The target was an anti-sigma regulatory factor from Nonomuraea maritima, annotated as a Ser/Thr protein kinase, and the binder was a nanobody of 112 residues.

Target sequence, possibly one domain of the protein: MTSSPGPWPINDDLTVLRARVLDYATRAGLSSQRAEDLMLSVSEAAANVLEHGGGHGTVRVWLDRGDVVVDITDTHGVLAPHHARRQRPPDDARRGFGLWLMRQMCDDISIDQRPGCSRLRLRMSLPS

Starting nanobody: EVQLVESGGGLVQAGGSLRLSCVASGITFGLDYMAWYRQPPGNERDWVATIGPDYTLYADSVKGRFTVSRDNAKNTLYLQMNSLEPEDTATYYCWDVLNRIWGQGTLVTVSS

Folding the sequences together gives this model.
Amino acid sequence: MTSSPGPWPINDDLTVLRARVLDYATRAGLSSQRAEDLMLSVSEAAANVLEHGGGHGTVRVWLDRGDVVVDITDTHGVLAPHHARRQRPPDDARRGFGLWLMRQMCDDISIDQRPGCSRLRLRMSLPS
Amino acid sequence: EVQLVESGGGLVQAGGSLRLSCVASGITFGLDYMAWYRQPPGNERDWVATIGPDYTLYADSVKGRFTVSRDNAKNTLYLQMNSLEPEDTATYYCWDVLNRIWGQGTLVTVSS
Repeated sequence: MTSSPGPWPINDDLTVLRARVLDYATRAGLSSQRAEDLMLSVSEAAANVLEHGGGHGTVRVWLDRGDVVVDITDTHGVLAPHHARRQRPPDDARRGFGLWLMRQMCDDISIDQRPGCSRLRLRMSLPS
Repeated sequence: EVQLVESGGGLVQAGGSLRLSCVASGITFGLDYMAWYRQPPGNERDWVATIGPDYTLYADSVKGRFTVSRDNAKNTLYLQMNSLEPEDTATYYCWDVLNRIWGQGTLVTVSS
């Protein structure tokens, strides 16, 4: 695996970010389904930064001891409260499955939140 | 309970087209996060396409040839497959991302 790419900026059009995450996850050794799960989690987090977290942020990816790790950083805002849901949203809920969806799809998820900076960390274990 | 049933598979000549359907029952969210995967004979299940609330994504191997779409009134996900190649031969599965449920699969065979 080559050196860590990025950081990648979060732009209005998430197409490039989705492709980059999927490519990195696949090349790091995640199965097709696990790479898609990670990519969708990053896409949801980035969309929430654009909509709720101040509109500026970055994504960083790397390997940590057999895990693919992704940081999504928001430099202006605080993650909206619905991003912290631990339970499945109501049946009629649409967009905004943020943390709930990520918890379904990633091996680990953590948030470090400080004034003017929020960081969401996603972790996916590689096959042993 | 959510159940997914794929249909539309069959034998087709290279260069031909097929449309696959995946009918969802018991679904309560609609079809906002759905995907197609395929499993070639003797190989792992590989991602093909994903449809989100306002975007679609495709594996490089199918980009420009396959189109995913949905009809929420019928609870049905579609995969339009054009310009089929023998390498597209596989069992195709739909995947409900939120409910983590696979369909039973439909076999597509592309002959030269």

The site on the target combined helical residues, including R18, L22, Q33, E36, D37, M39, L40, E44 and L101, with a loop stretch from R88 to F97. Numbering runs sequentially along each chain and follows no antibody scheme. All structures and binding effects here were computed, and only experiments could confirm them. Each mutant was made from the best design so far, the parent sequence, and compared with it. Substitutions always refer to the nanobody.

The first mutant was A35F, in CDR1, where alanine only grazed the target's E36. The calculation strongly disfavored it and found no reliable binding pose. A phenyl ring probably needed more room than this position offered.

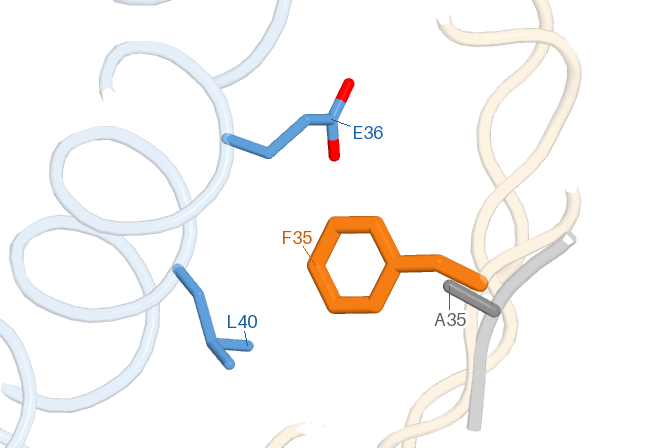
A35F near the target's E36 and L40, with the old side chain in gray, the new one in orange and target residues in blue. These views use one predicted model apiece and draw its polar contacts as dashes; the text follows the consensus of the predictions, so the two can differ.

Y55F/L98F/N99S changed CDR2 and CDR3 together. Y55 had rested against the target's R18 and L40, L98 against its F97 and L101, and N99 had hydrogen-bonded to its R88. Computed binding went up, and this became the parent sequence. F55 kept the tyrosine's partners, F98 added the target's G96 to the leucine's, and S99 made no lasting contact. Elsewhere, the nanobody's Y33 shifted its packing from the target's E44 to L40, while its F29 lost R88 and its W47 lost a hydrogen bond to E36. Better nonpolar packing may have outweighed the lost hydrogen bonds, but this mutant alone could not divide the credit.

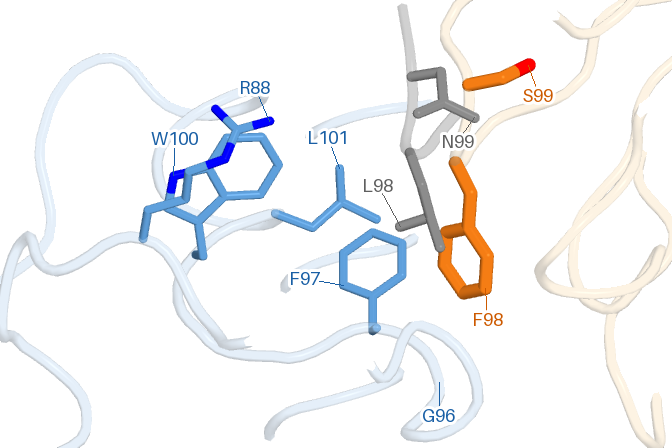
L98F and N99S with the target's R88, G96, F97, W100 and L101.

Next came R100K, at the CDR3 arginine that formed a salt bridge with the target's D37. It was predicted to be highly deleterious, and no dependable pose emerged. Lysine preserved the charge, so the longer reach or broader hydrogen bonding of arginine may have been what mattered.

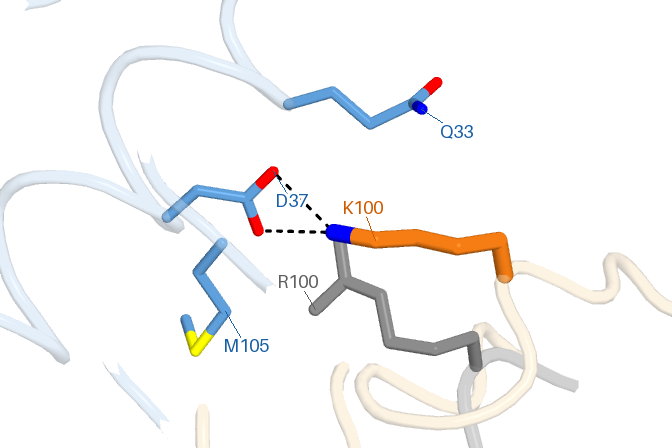
R100K beside the target's Q33, D37 and M105.

F55L replaced the ring lying against the target's R18 and L40 with a branched aliphatic side chain. Computed binding fell sharply, and the nanobody could not be placed with confidence. Leucine is hydrophobic too, but it presumably lacked the broad, flat face needed to cover those residues.

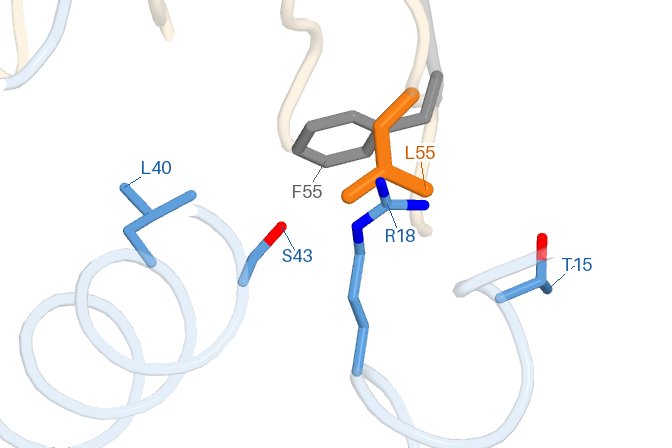
F55L laid onto the parent's pose, near the target's T15, R18, L40 and S43.

F55Y restored the original tyrosine at that same contact with the target's R18 and L40. The calculation heavily disfavored it, returning no convincing complex. The hydroxyl may have been costly to bury, although the starting design had accommodated it. With F98 and S99 present, phenylalanine was clearly preferred, for reasons the contacts did not settle.

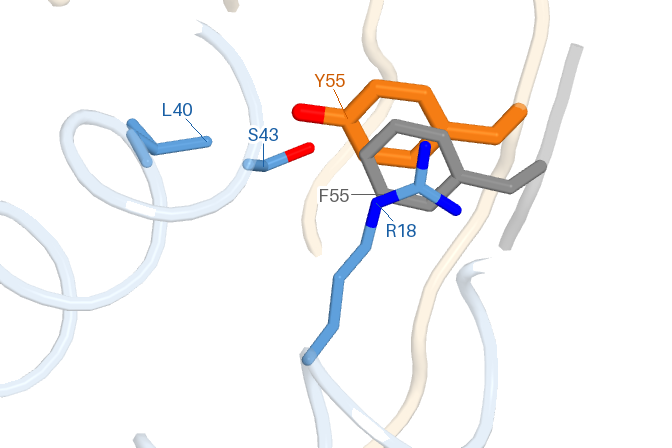
F55Y with the target's R18, L40 and S43.

V97I/F98W/R100Y altered CDR3. The nanobody's V97 had packed against the target's L40, F97 and M105, its F98 against G96, F97 and L101, and its R100 had paired with D37. The modelled interaction became much weaker, without a reliable pose. Tyrosine could not make the salt bridge, and the larger side chains may have crowded the hydrophobic patch, but these effects could not be separated.

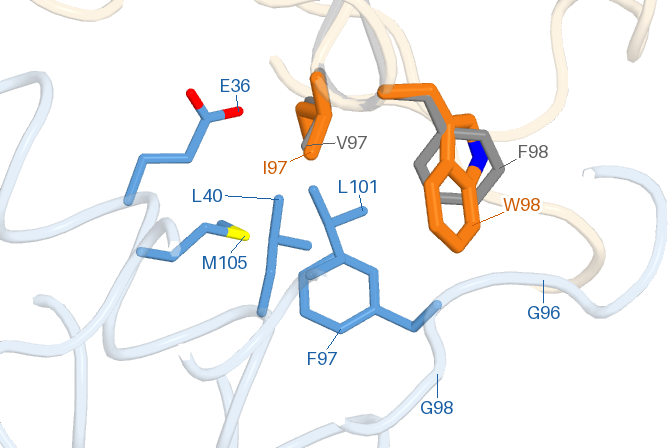
F98W and V97I laid onto the parent's pose, near target residues including L40, F97, L101 and M105.

Y33E changed a CDR1 tyrosine that lay against the target's L40 and F97 and hydrogen-bonded to its E44. Computed binding dropped steeply, and no pose could be trusted. Glutamate removed the ring and would have set a negative charge near the target's E44, a likely source of repulsion.

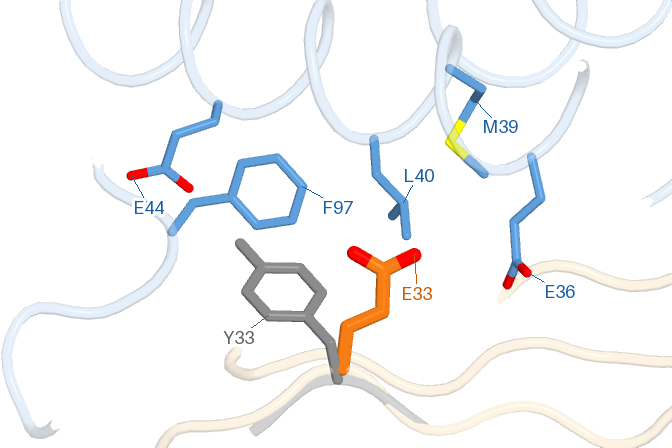
Y33E laid onto the parent's pose, near the target's E36, M39, L40, E44 and F97.

V97I/F98L/R100Y returned to the CDR3 residues facing the target's patch around F97 and its D37, this time with leucine at position 98. It was predicted to be strongly deleterious and gave no credible pose. Tryptophan's bulk was therefore not needed for such a result, which left suspicion on the shared V97I and R100Y, or on losing phenylalanine itself.

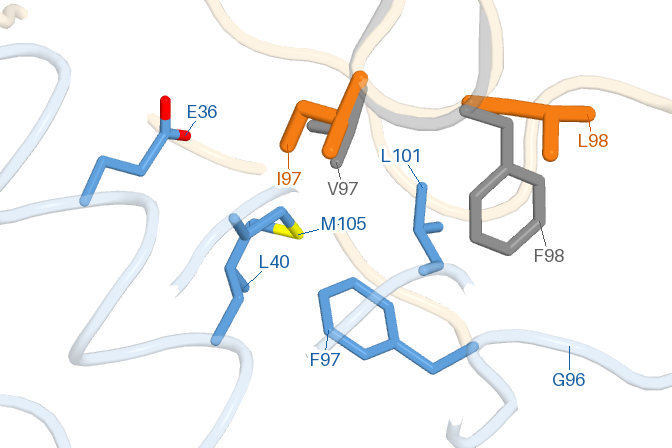
F98L and V97I laid onto the parent's pose, near target residues including L40, F97, L101 and M105.

In F29Q/V97E/R100K, the nanobody's F29 had leaned on the target's loop at A93, R94 and R95, V97 on the hydrophobic patch, and R100 had paired with D37. The calculation disfavored this mutant by a wide margin and settled on no firm pose. R100K had done as much alone, so the others could not be judged, though glutamate seemed ill suited to nonpolar neighbors.

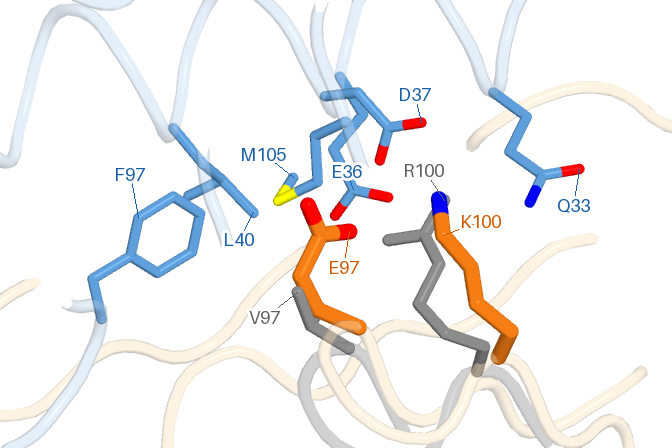
V97E and R100K laid onto the parent's pose, near target residues including D37, L40, F97 and M105.

F29E/A35N/F55Y touched three separate areas: F29 lay on the target's A93 to R95, A35 brushed its E36, and F55 covered its R18 and L40. Computed binding went far down, with no dependable placement. Glutamate might have complemented the loop's arginines, but F55Y was already strongly disfavored alone and could have masked any such effect.

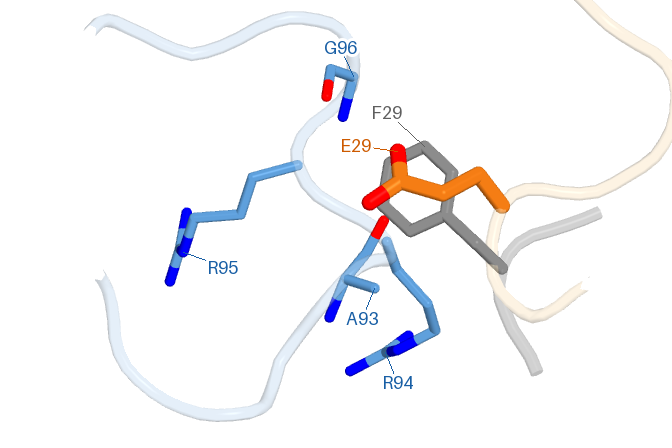
F29E laid onto the parent's pose, beside the target's A93, R94, R95 and G96.

F55W put tryptophan in place of the phenylalanine on the target's R18 and L40. The modelled interaction got stronger, and the mutant became the new parent sequence. W55 held both contacts and reached the target's M39 as well, while the nanobody's Y33 regained its packing against E44. Taken with the leucine and tyrosine results, this suggested a preference for a broad aromatic surface without a hydroxyl at its tip.

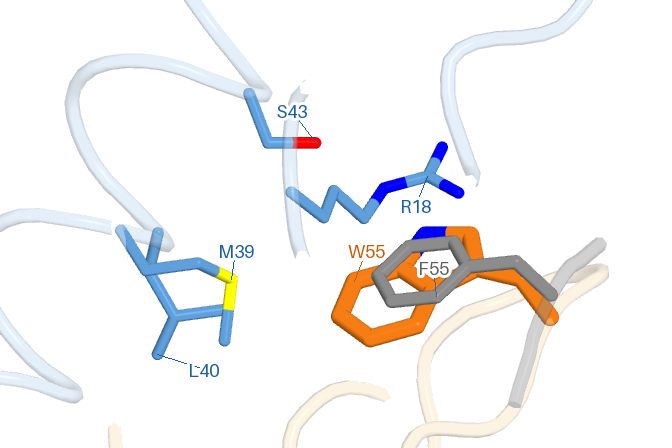
F55W with the target's R18, M39, L40 and S43.

L57V/V97I/F98L kept all three positions hydrophobic. In the new parent, L57 in CDR2 touched the target's R18, A19 and M39, V97 touched its L40 and F97, and F98 its F97 and L101. Computed binding went down. V57 only skimmed M39, I97 traded the target's F97 for E36, and L98 kept the same partners. The framework also loosened, with Y37 losing its packing on the target's S32 and W47 its packing on E36. Valine's shorter reach was a plausible cause, though it was not tested alone.

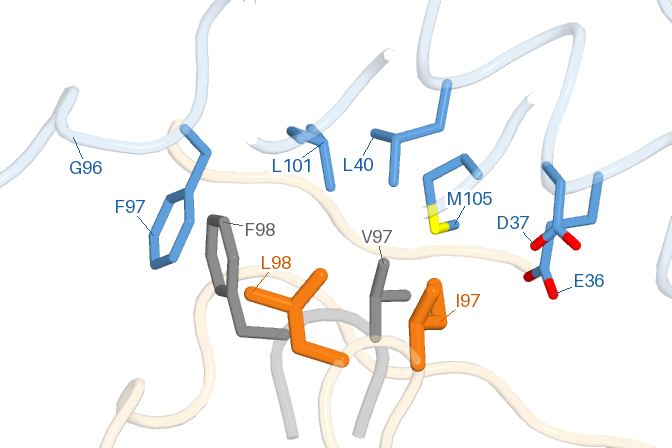
V97I and F98L near target residues including E36, L40, F97 and L101.

A35K placed a lysine where alanine made a glancing contact with the target's E36. It was predicted to be severely deleterious, leaving no reliable pose. A salt bridge might have seemed possible, but as with phenylalanine, the likeliest explanation was lack of space.

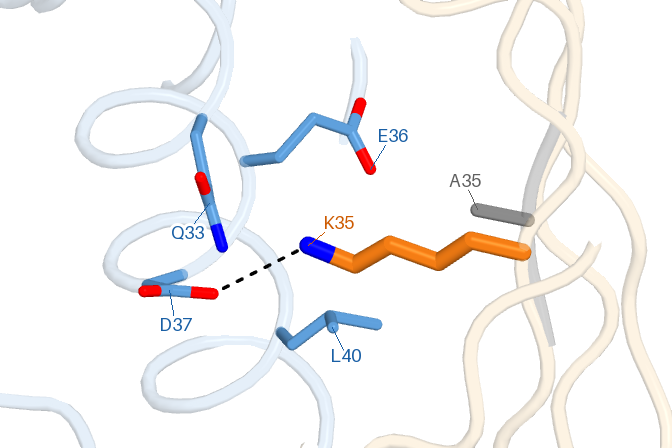
A35K near the target's Q33, E36, D37 and L40.

P53R/V97I/F98L combined a change at a CDR2 proline that had no steady contact with changes at V97, on the target's L40 and F97, and F98, on its F97 and L101. The modelled interaction got far weaker, and the nanobody adopted a different pose. There R53 formed a salt bridge with the target's E36, I97 touched its F97, and L98 moved to its L40. The new charge pair apparently did not make up for the arrangement that was lost.

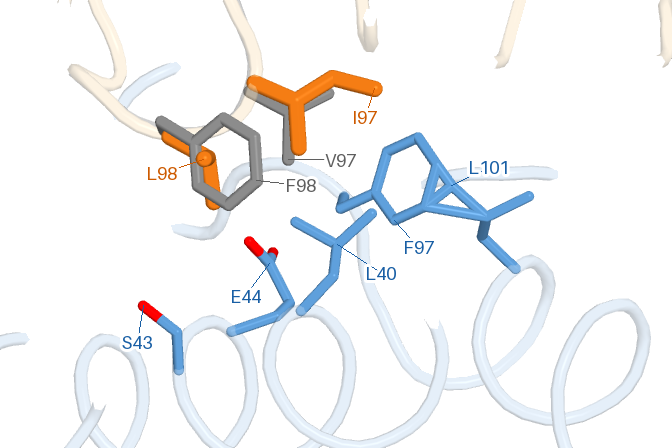
F98L and V97I with the old binder laid onto the new pose, near the target's L40, S43, E44, F97 and L101.

In F29R/T50V/L57H, F29 had only lightly touched the target's R88, A93 and R94, T50 had packed against and hydrogen-bonded to its E36, and L57 had covered its R18, A19 and M39. The calculation strongly disfavored the mutant and could not position it reliably. Any of the three might have been responsible: arginine faced a positive loop, valine lacked threonine's hydroxyl, and histidine made a nonpolar contact more polar.

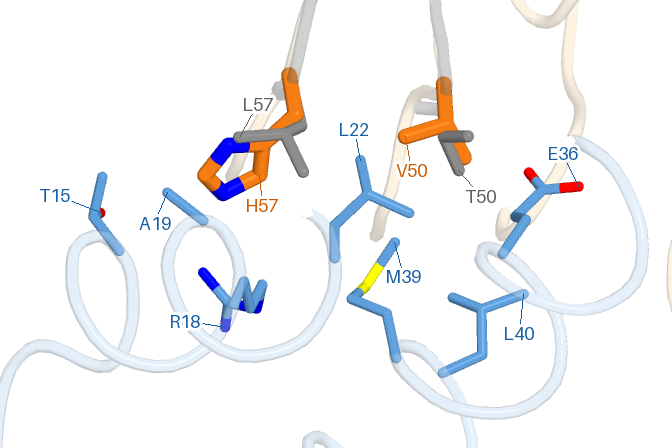
L57H and T50V laid onto the parent's pose, near target residues including R18, A19, E36 and M39.

T28I/G30N/V97R changed T28, which had no consistent target contact, G30, which brushed the target's R94, and V97, which sat against its L40 and F97. Computed binding fell a long way, with no convincing pose. A long, charged arginine in the hydrophobic patch was a natural suspect, though losing glycine could also have strained CDR1.

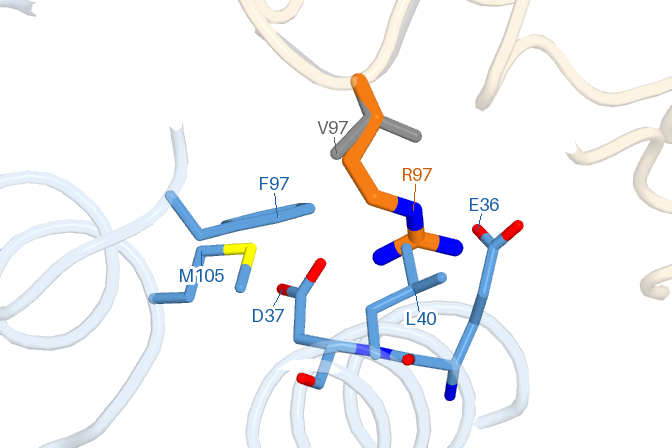
V97R laid onto the parent's pose, near the target's E36, D37, L40, F97 and M105.

W95M replaced the tryptophan at the base of CDR3 that packed against the target's Q33. It was predicted to be highly deleterious. Methionine barely reached the target's Q33 and E36, although the nanobody's F29 gained contact with the target's F97. The rigid indole probably filled this space, and perhaps braced CDR3, better than a slim, flexible chain could.

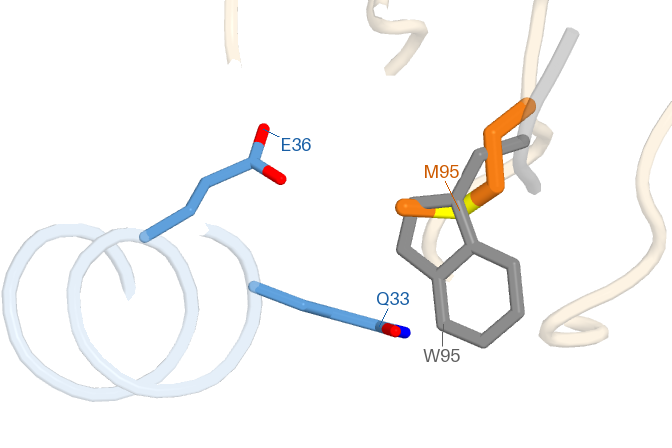
W95M beside the target's Q33 and E36.

The best design overall was the F55W mutant, which differed from the start by Y55W/L98F/N99S. Its computed binding was far better than the starting nanobody's, and its interface was predicted with confidence.

Final sequence: EVQLVESGGGLVQAGGSLRLSCVASGITFGLDYMAWYRQPPGNERDWVATIGPDWTLYADSVKGRFTVSRDNAKNTLYLQMNSLEPEDTATYYCWDVFSRIWGQGTLVTVSS

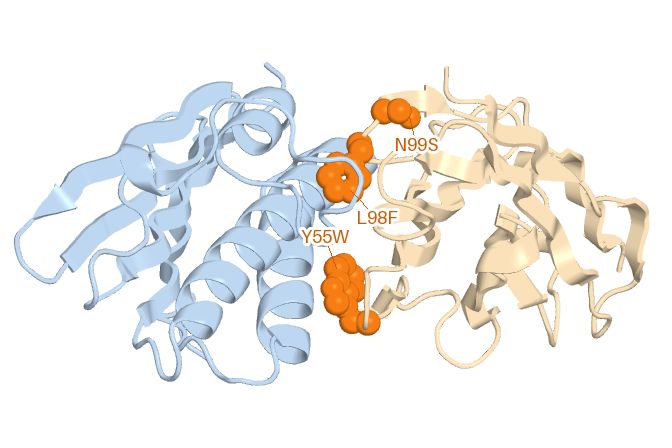
The final complex, with the target in pale blue, the nanobody in pale orange and the side chains that differ from the start as orange spheres.

For this target, the predictions favored broad hydrophobic contact supported by well-placed polar groups. They preferred a large aromatic at nanobody position 55, ideally tryptophan, over the target's R18, M39 and L40. They also favored tyrosine at 33 to span the target's L40, F97 and E44, tryptophan at 95 against its Q33, arginine at 100 to pair with its D37, and a small alanine at 35.

The best model also used the nanobody's V97 and F98 to cover the target's L40, F97 and L101, and its L57 to cover R18, A19 and M39, though these positions were only changed in combinations. The nanobody's Y37 and T50 hydrogen-bonded to the target's E36, while W47 packed against the target's L22 and E36 and made a backbone hydrogen bond to its S32.

The predictions argued against large side chains at nanobody position 35, an acid at 33, and seemingly mild swaps such as R100K, W95M, F55L or F55Y. Less directly, they discouraged charge at position 97 and shortening L57. Matching charge or hydrophobicity was not enough in these models, where side-chain shape and reach appeared to matter as well.